Q: The target is a DUF465 domain-containing protein from Wenzhouxiangellaceae: MSQSVIEKFRKFLSREERERILKREKLHKILKKMRKKQKELEEELAECHDVETASKLRKKIRILQEQRRKGTEMLAELRRLARQAEGGSHQSR

The starting design is an 84-residue minibinder: PSSEESMHNIFSEIAEQGLEEQAKALAQLIDQHGIEILKTYLKKYIETIKEKIAEADEDEAEEAALEAEAGERFLDFLNALEND

In silico complex, binder last:
Amino acid sequence: MSQSVIEKFRKFLSREERERILKREKLHKILKKMRKKQKELEEELAECHDVETASKLRKKIRILQEQRRKGTEMLAELRRLARQAEGGSHQSR
Amino acid sequence: PSSEESMHNIFSEIAEQGLEEQAKALAQLIDQHGIEILKTYLKKYIETIKEKIAEADEDEAEEAALEAEAGERFLDFLNALEND
């Protein structure tokens, strides 16, 4: 019973659609991990009493923030490209 | 958690899985609930995410947009099954 639905789902998505979806899902998982890590570091910073350790934590948080910003930009670009592939661009010359 | 809330969490988890796992999970949900009920839950899931996007910051909105797109793909698939 369930095997027929699984096969129909595979056929429902073209190979190109599957590849685009997998790229976006992979990036999304990375961004979620980065967000979780940043929250953990922010909690450590809030409880930190040592000046040197706090400085290192702030640097790590800043790096993660920049990496997340870049990842979000990549995600938006992947979505924009997917819309172009699906919608058929109306070009105007 | 309510039935609606439980289904929301299920769809969110499915959206993060690979396509093979997504297909298996959808097949199980169809067997458990039937297509019509599953479509009702999916529509509510999509609405809830779109409402969150309206209030989210840029990072959160883009990530939530992917969840909404996945939900819409699931709904489109269920509609295709009914028309088969």
């Amino acid at each position: 019973m369930s095997q027929s639905v699984i096969e129909k789902f595979r056929k429902f998505l073209s190979r190109e659609e599957r590849e685009r979806i997998l790229k976006r899902e992979k990036l999304h998982k990375i961004l979620k991990k980065m967000r979780k890590k940043q929250k953990e570091l922010e909690e450590e910073l809030a409880e930190c009493h040592d000046v040197e350790t706090a400085s290192k934590l702030r640097k790590k948080i800043r790096i993660l923030q920049e990496q997340r910003r870049k990842g979000t930009e990549m995600l938006a670009e992947l979505r924009r490209l997917a819309r172009q592939a699906e919608g058929g661009s109306h070009q105007s010359r | 958690p309510s039935s609606e809330e439980s289904m929301h969490n299920i769809f969110s988890e499915i959206a993060e899985q690979g396509l093979e796992e997504q297909a298996k999970a959808l097949a199980q949900l169809i067997d458990q609930h039937g297509i019509e009920i599953l479509k009702t839950y999916l529509k509510k899931y999509i609405e809830t995410i779109k409402e969150k996007i309206a209030e989210a910051d840029e990072d959160e909105a883009e990530e939530a947009a992917l969840e909404a797109e996945a939900g819409e793909r699931f709904l489109d698939f269920l509609n295709a099954l009914e028309n088969d």

How does it sit on the target?

A: It has no placement that can be trusted. All structures and binding outcomes here are predicted rather than measured.

Q: The first candidate puts isoleucine in place of Ala15, in the binder's first helix, where contacts are still undefined. Would it bind less well than the start?

A: No, it is predicted to bind better, and becomes the incumbent, the design to beat. Ile15 only grazes target Glu25, so direct contact hardly explains the gain. The larger hydrophobic side chain may steady the binder itself.

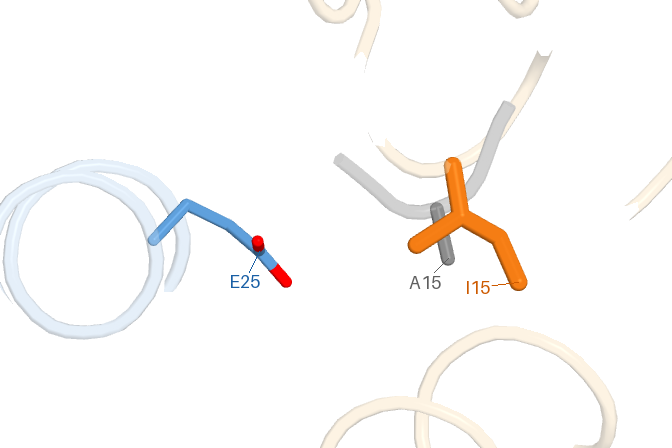
Isoleucine in place of Ala15 beside target Glu25, with the old side chain gray, the new one orange and the target blue. Dashes in these pictures mark polar contacts in a single prediction; the text counts only contacts that most of the models share.

Q: Keeping Ile15, next comes histidine in place of Leu66, which lies in helix 4 against target Arg24, His28, Leu75 and Arg79. Would that hurt the grip?

A: No, the modelled grip improves, and the mutation stays. His66 rests against target Glu25 and His28, and a polar ring may suit these charged surroundings better than leucine. Other contacts rearrange, with binder Leu19, Asp59 and Glu62 now meeting target Ile21, Arg35 and Leu75, respectively.

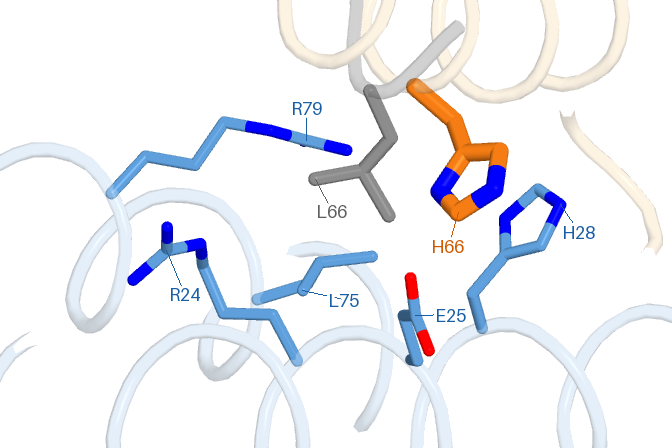
Histidine in place of Leu66, with target Arg24, Glu25, His28, Leu75 and Arg79.

Q: What's the verdict on proline in place of Gln17, a loop residue with no steady partner, plus serine in place of Asp76, which meets target Phe12 from helix 4?

A: Favourable: predicted binding improves, and both join the incumbent. Pro17 makes a backbone hydrogen bond to target Lys29, while Ser76 stays against target Phe12. Binder Leu19 gains a backbone hydrogen bond to target Glu25 and, along with binder Phe74, reaches target Phe9. Proline may stiffen the loop, and serine removes a charge beside an aromatic ring, but neither can be credited alone.

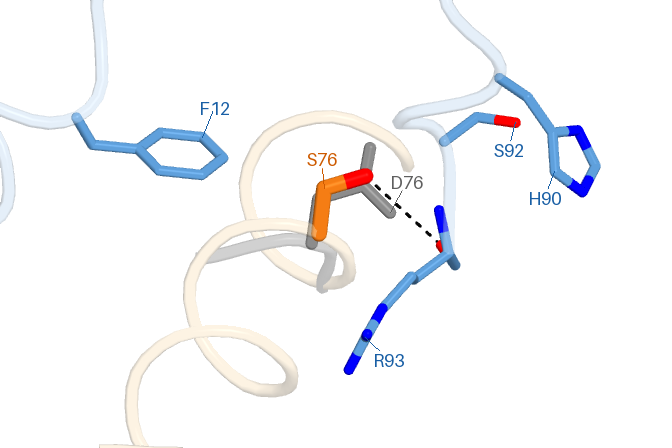
Serine in place of Asp76, with target Phe12, His90, Ser92 and Arg93.

Q: Binder Leu75, in helix 4, has no lasting target contact. True or false: asparagine in its place binds less tightly than the incumbent.

A: False; computed binding is roughly equal, and the incumbent stands. Asn75 just brushes target Ser92, so this position seems peripheral to the interface.

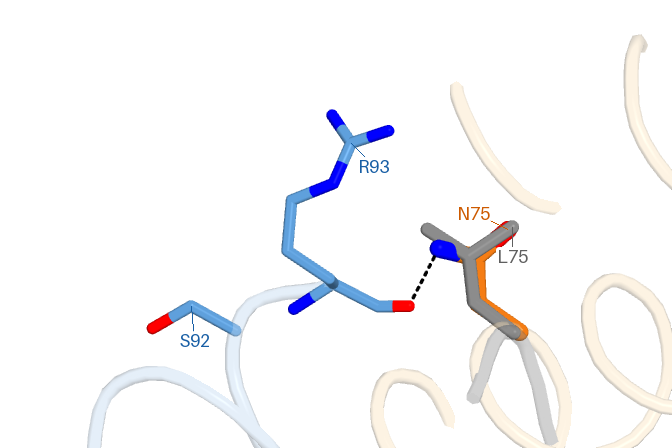
Asparagine in place of Leu75, with target Ser92 and Arg93.

Q: Should I prioritize proline in place of Glu58, another helix 4 residue without a steady target contact?

A: No, predicted binding falls sharply. Pro58 finds no partner either, and binder Asp31 loses its hydrogen bond to target Ser2. Proline restricts the backbone and may distort the beginning of this helix.

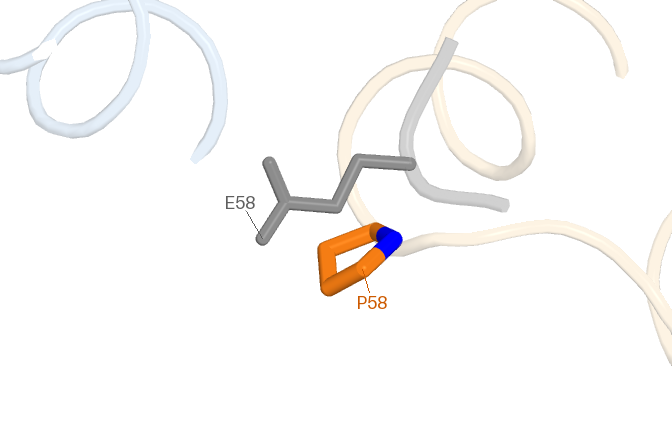
Proline in place of Glu58, with no target residue near enough to show.

Q: Does asparagine in place of Ser76, the helix 4 residue against target Phe12, give the target a stronger partner?

A: No, a far weaker one is expected. Asn76 scarcely reaches that ring, the binder shifts, and the hydrogen bonds to target Ser2, Glu25 and Lys29 disappear. A side chain as small as serine may fit best here.

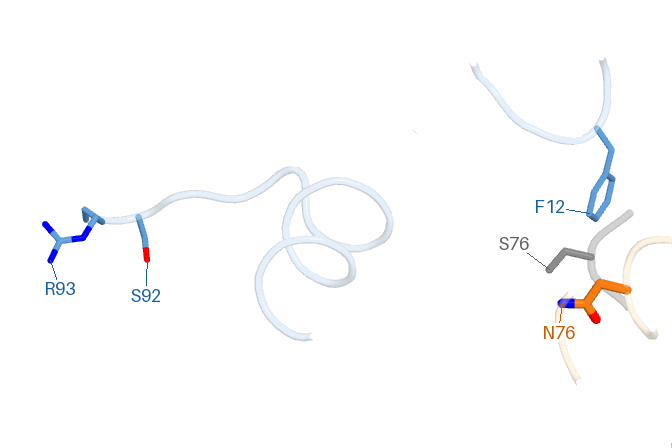
Asparagine in place of Ser76, with target Phe12, Ser92 and Arg93.

Q: Asp84, the binder's last residue, grazes target Lys8. Would glutamate in its place bind less well?

A: Yes, far less well in the prediction. The longer Glu84 lies against target Lys8 and forms a salt bridge, and binder Glu20 pairs with target Arg10. But the backbone bonds to target Glu25 and Lys29 go, and binder Leu19 leaves target Phe9. The new charge pairs apparently cannot make up for that.

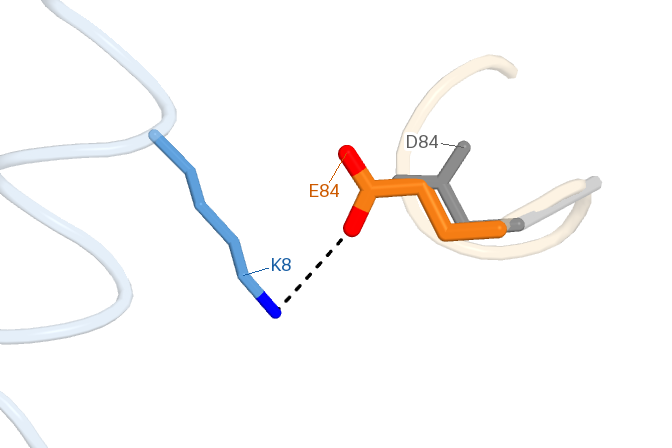
Glutamate in place of Asp84, with target Lys8.

Q: Would aspartate in place of Pro17, the loop residue bonded to target Lys29, hurt the grip?

A: Yes, it should weaken predicted binding. Asp17 has no steady partner, the backbone bond to target Glu25 is lost, and binder Phe74 and Ser76 leave target Phe9 and Phe12. This supports the idea that proline holds the loop in a useful shape.

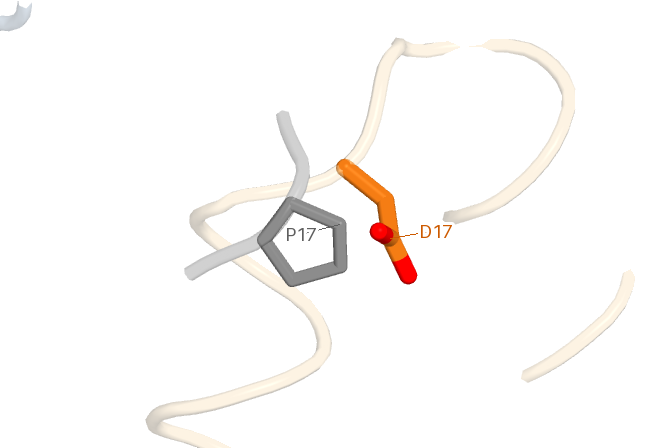
Aspartate in place of Pro17, with no target residue close enough to draw.

Q: Binder Ala23, in helix 2, nestles against target Ile6 and Phe9, while binder Ala65, in helix 4, skims target Arg79. What's the verdict on glycine in place of Ala23 with glutamate in place of Ala65?

A: Neutral. Modelled binding is about unchanged, and neither is kept. Gly23 only brushes the same partners, Glu65 still just skims target Arg79, and binder Phe74 leaves target Phe9. These contacts don't explain why the candidate holds up.

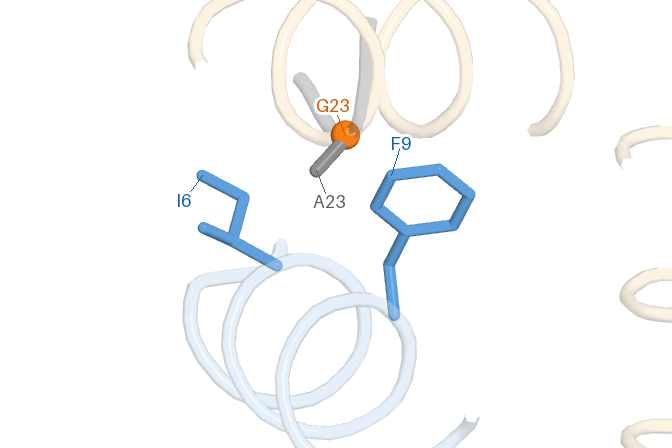
Glycine in place of Ala23, with target Ile6 and Phe9.

Q: Binder Arg73, in helix 4, lies on target Leu13 and Ile21, near the like charge of target Arg24. True or false: tyrosine in its place binds less tightly.

A: True, much less tightly, as computed. Tyr73 meets target Phe9 and Ile21, while binder Phe74 loses that phenylalanine and both backbone bonds, to target Glu25 and Lys29, vanish. The ring removes a possible repulsion but may crowd its neighbours where flexible arginine fits.

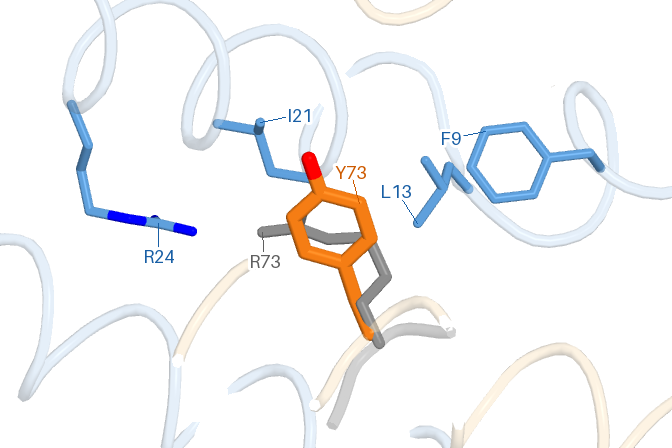
Tyrosine in place of Arg73, with target Phe9, Leu13, Ile21 and Arg24.

Q: Should I prioritize valine in place of Phe77, which reaches from helix 4 to target Val5, Lys8, Phe9 and Phe12?

A: No, expected binding drops steeply. Val77 retains only target Phe9. Although binder Ile30 picks up target Val5, binder Ala23 and Lys24 lose target Ile6. Valine is probably too small to span this hydrophobic patch.

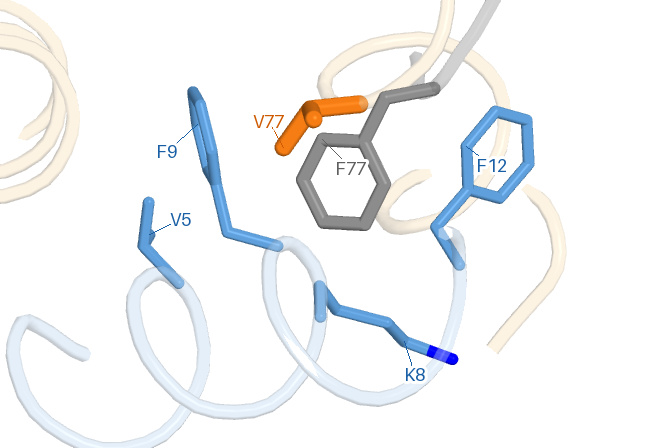
Valine in place of Phe77, with target Val5, Lys8, Phe9 and Phe12.

Q: Besides its backbone bond, binder Leu19 in helix 2 touches target Phe9, Leu13, Arg18, Ile21 and Leu22. Binder Ala80 in helix 4 touches target Phe12. Does phenylalanine in place of Leu19 with arginine in place of Ala80 make a stronger partner?

A: No, a much weaker one is predicted. Both side chains keep those neighbours, but the backbone bonds to target Glu25 and Lys29 break. Extra bulk may push the loop away, though either mutation could be responsible.

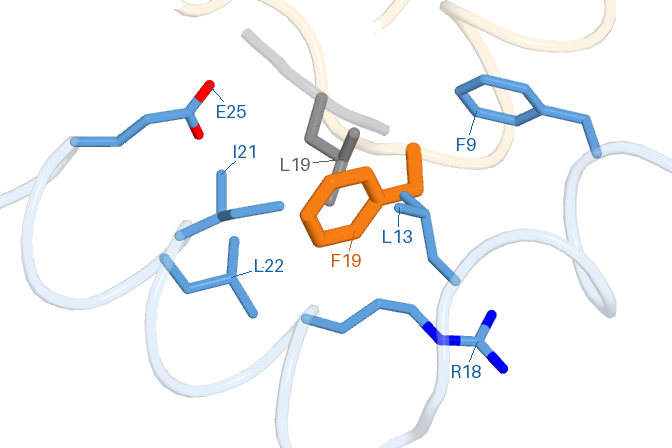
Phenylalanine in place of Leu19, with target Phe9, Leu13, Arg18, Ile21, Leu22 and Glu25.

Q: Binder Glu69, in helix 4, forms salt bridges with target Arg24 and Arg79. Would aspartate in its place bind less well?

A: Yes, modelled binding is far poorer. Asp69 keeps both bridges, yet the same backbone bonds go and binder Leu19 leaves target Phe9. Reaching the arginines with a shorter side chain may pull the binder out of position.

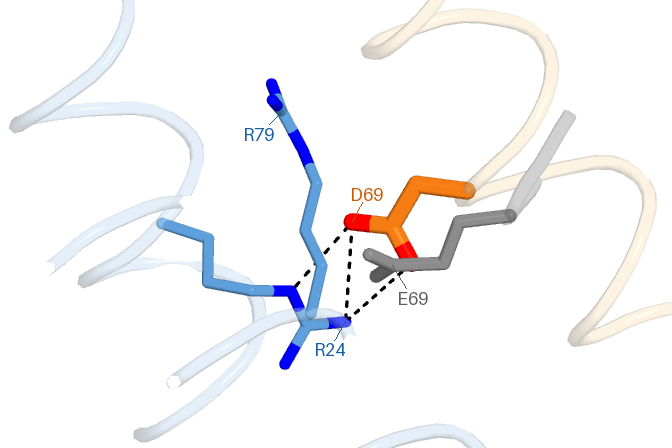
Aspartate in place of Glu69, with target Arg24 and Arg79.

Q: Would asparagine in place of Glu20, in helix 2 and in faint contact with target Arg10 and Leu22, hurt the grip?

A: Yes, the predicted grip weakens. Asn20 only grazes target Arg10, and the hydrogen bonds to target Ser2, Glu25 and Lys29 are lost. A negative charge may help near that arginine even without a steady salt bridge.

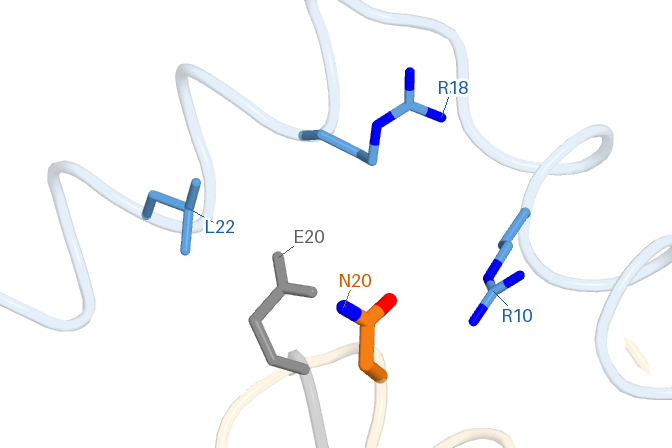
Asparagine in place of Glu20, with target Arg10, Arg18 and Leu22.

Q: What's the verdict on glycine in place of Ala65, the helix 4 residue skimming target Arg79?

A: Very unfavourable, with much weaker computed binding. No reliable placement remains. So light a contact hardly explains that; glycine's flexibility may destabilize the helix.

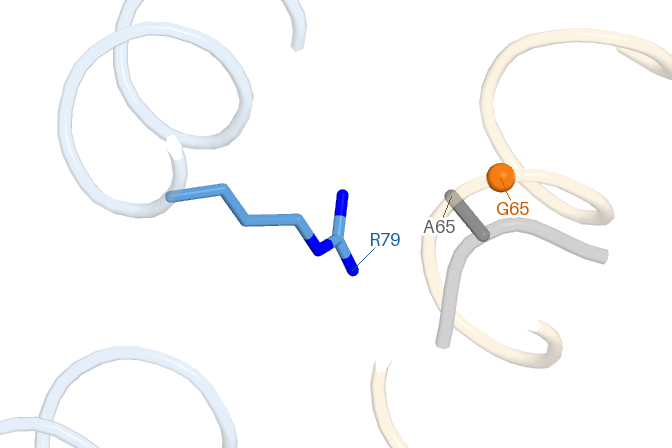
Glycine in place of Ala65, overlaid on the incumbent's pose beside target Arg79.

Q: True or false: isoleucine in place of Leu75, which has no steady target contact from helix 4, binds less tightly.

A: True, it is predicted to bind less tightly. Ile75 has no steady partner either, so contacts offer no explanation. Since asparagine is tolerated, branching next to the backbone might be the difficulty.

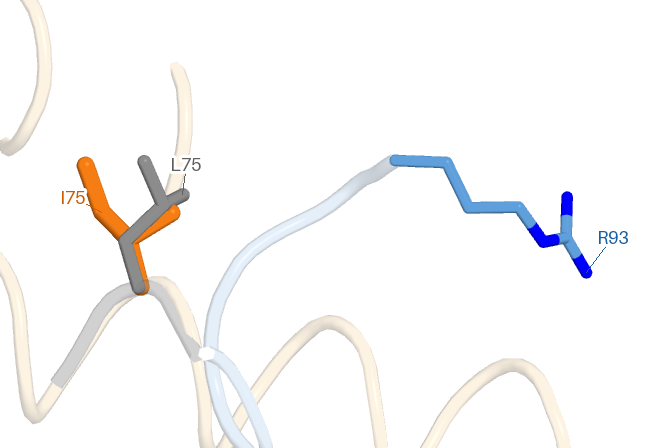
Isoleucine in place of Leu75, with target Arg93.

Q: In binder helix 2, Gln22 brushes target Glu25, and binder Lys24 rests on target Ile6. Should I prioritize lysine in place of Gln22 with leucine in place of Lys24?

A: No, expected binding falls a long way. Lys22 forms a salt bridge with target Glu25 and Leu24 keeps target Ile6, but binder Pro17 loses its bond to target Lys29. The nearby loop may be disturbed, though the two mutations' effects cannot be separated.

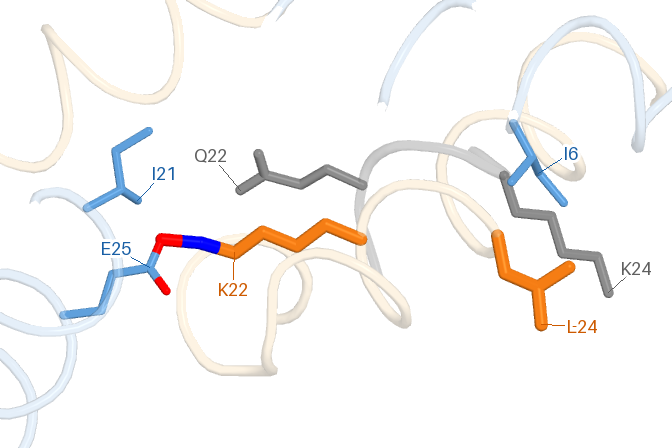
Leucine in place of Lys24 and lysine in place of Gln22, with target Ile6, Ile21 and Glu25.

Q: Does glycine in place of Ala23 alone, where helix 2 meets target Ile6 and Phe9, make a stronger partner?

A: No, a far weaker one in the prediction, with no dependable pose. Losing the methyl group probably costs both packing and helix stability. Binder Glu65 seems to offset this in the earlier pair, though how is unclear.

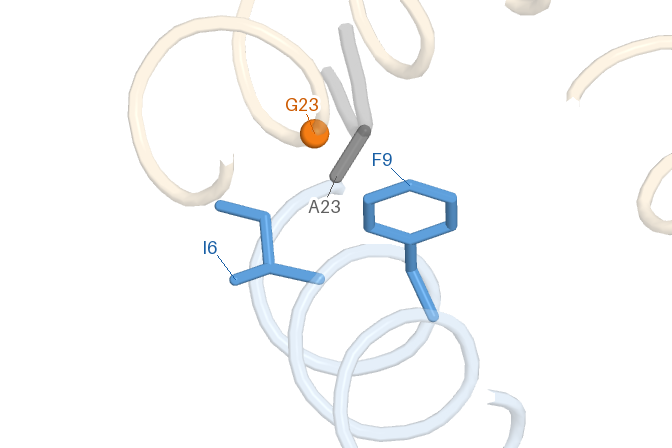
Glycine alone in place of Ala23, with target Ile6 and Phe9.

Q: Would arginine in place of Phe77, the helix 4 ring against target Val5, Lys8, Phe9 and Phe12, bind less well?

A: Yes, predicted binding is far worse, and the binder cannot be placed with confidence. Taken with the valine candidate, this suggests the site needs both bulk and hydrophobicity.

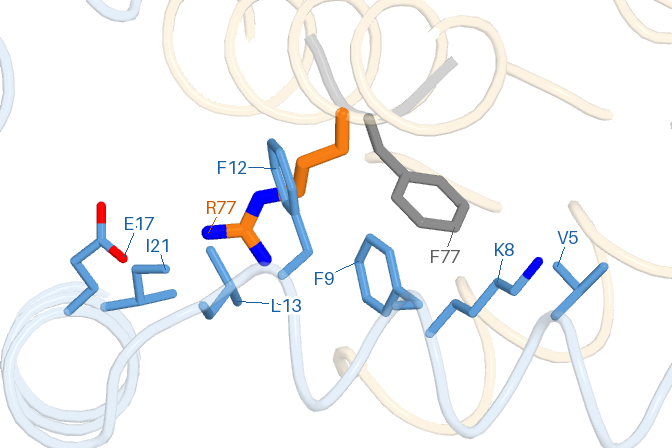
Arginine in place of Phe77, overlaid on the incumbent's pose, with target residues including Val5, Lys8, Phe9 and Phe12.

Q: Which design is best overall?

A: The incumbent carrying Ile15, Pro17, His66 and Ser76. It has a confidently modelled interface and is predicted to bind far better than the start.

Its sequence is: PSSEESMHNIFSEIIEPGLEEQAKALAQLIDQHGIEILKTYLKKYIETIKEKIAEADEDEAEEAAHEAEAGERFLSFLNALEND

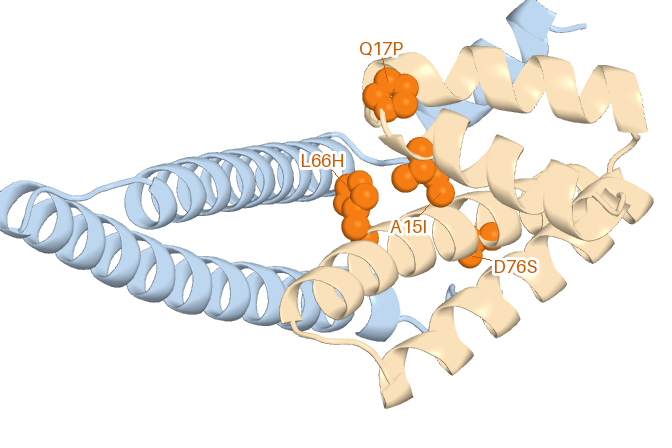
The final complex, with the target pale blue, the binder pale orange and the mutated side chains as orange spheres.

Q: What does this target want from a binder?

A: The predictions favor a close hydrophobic fit from helices 2 and 4. Binder Phe77 supplies a large ring for target Val5, Lys8, Phe9 and Phe12, while binder Leu19 covers the patch around target Phe9, Leu13 and Ile21, helped by the binder's flexible Arg73. Small side chains suit binder positions 23 and 76, namely alanine and serine.

On the polar side, they favor binder His66 against target His28 and acids facing the target's arginines: binder Asp59 for target Arg68, binder Glu62 for target Arg79, and the full reach of binder Glu69 for target Arg24 and Arg79. They also favor keeping binder Ile15 and Pro17, along with the backbone bonds to target Glu25 and Lys29.

They argue against lone glycine or proline mutations in the contacting helices, a small or charged residue at binder position 77, and new salt bridges that come at the expense of those backbone bonds.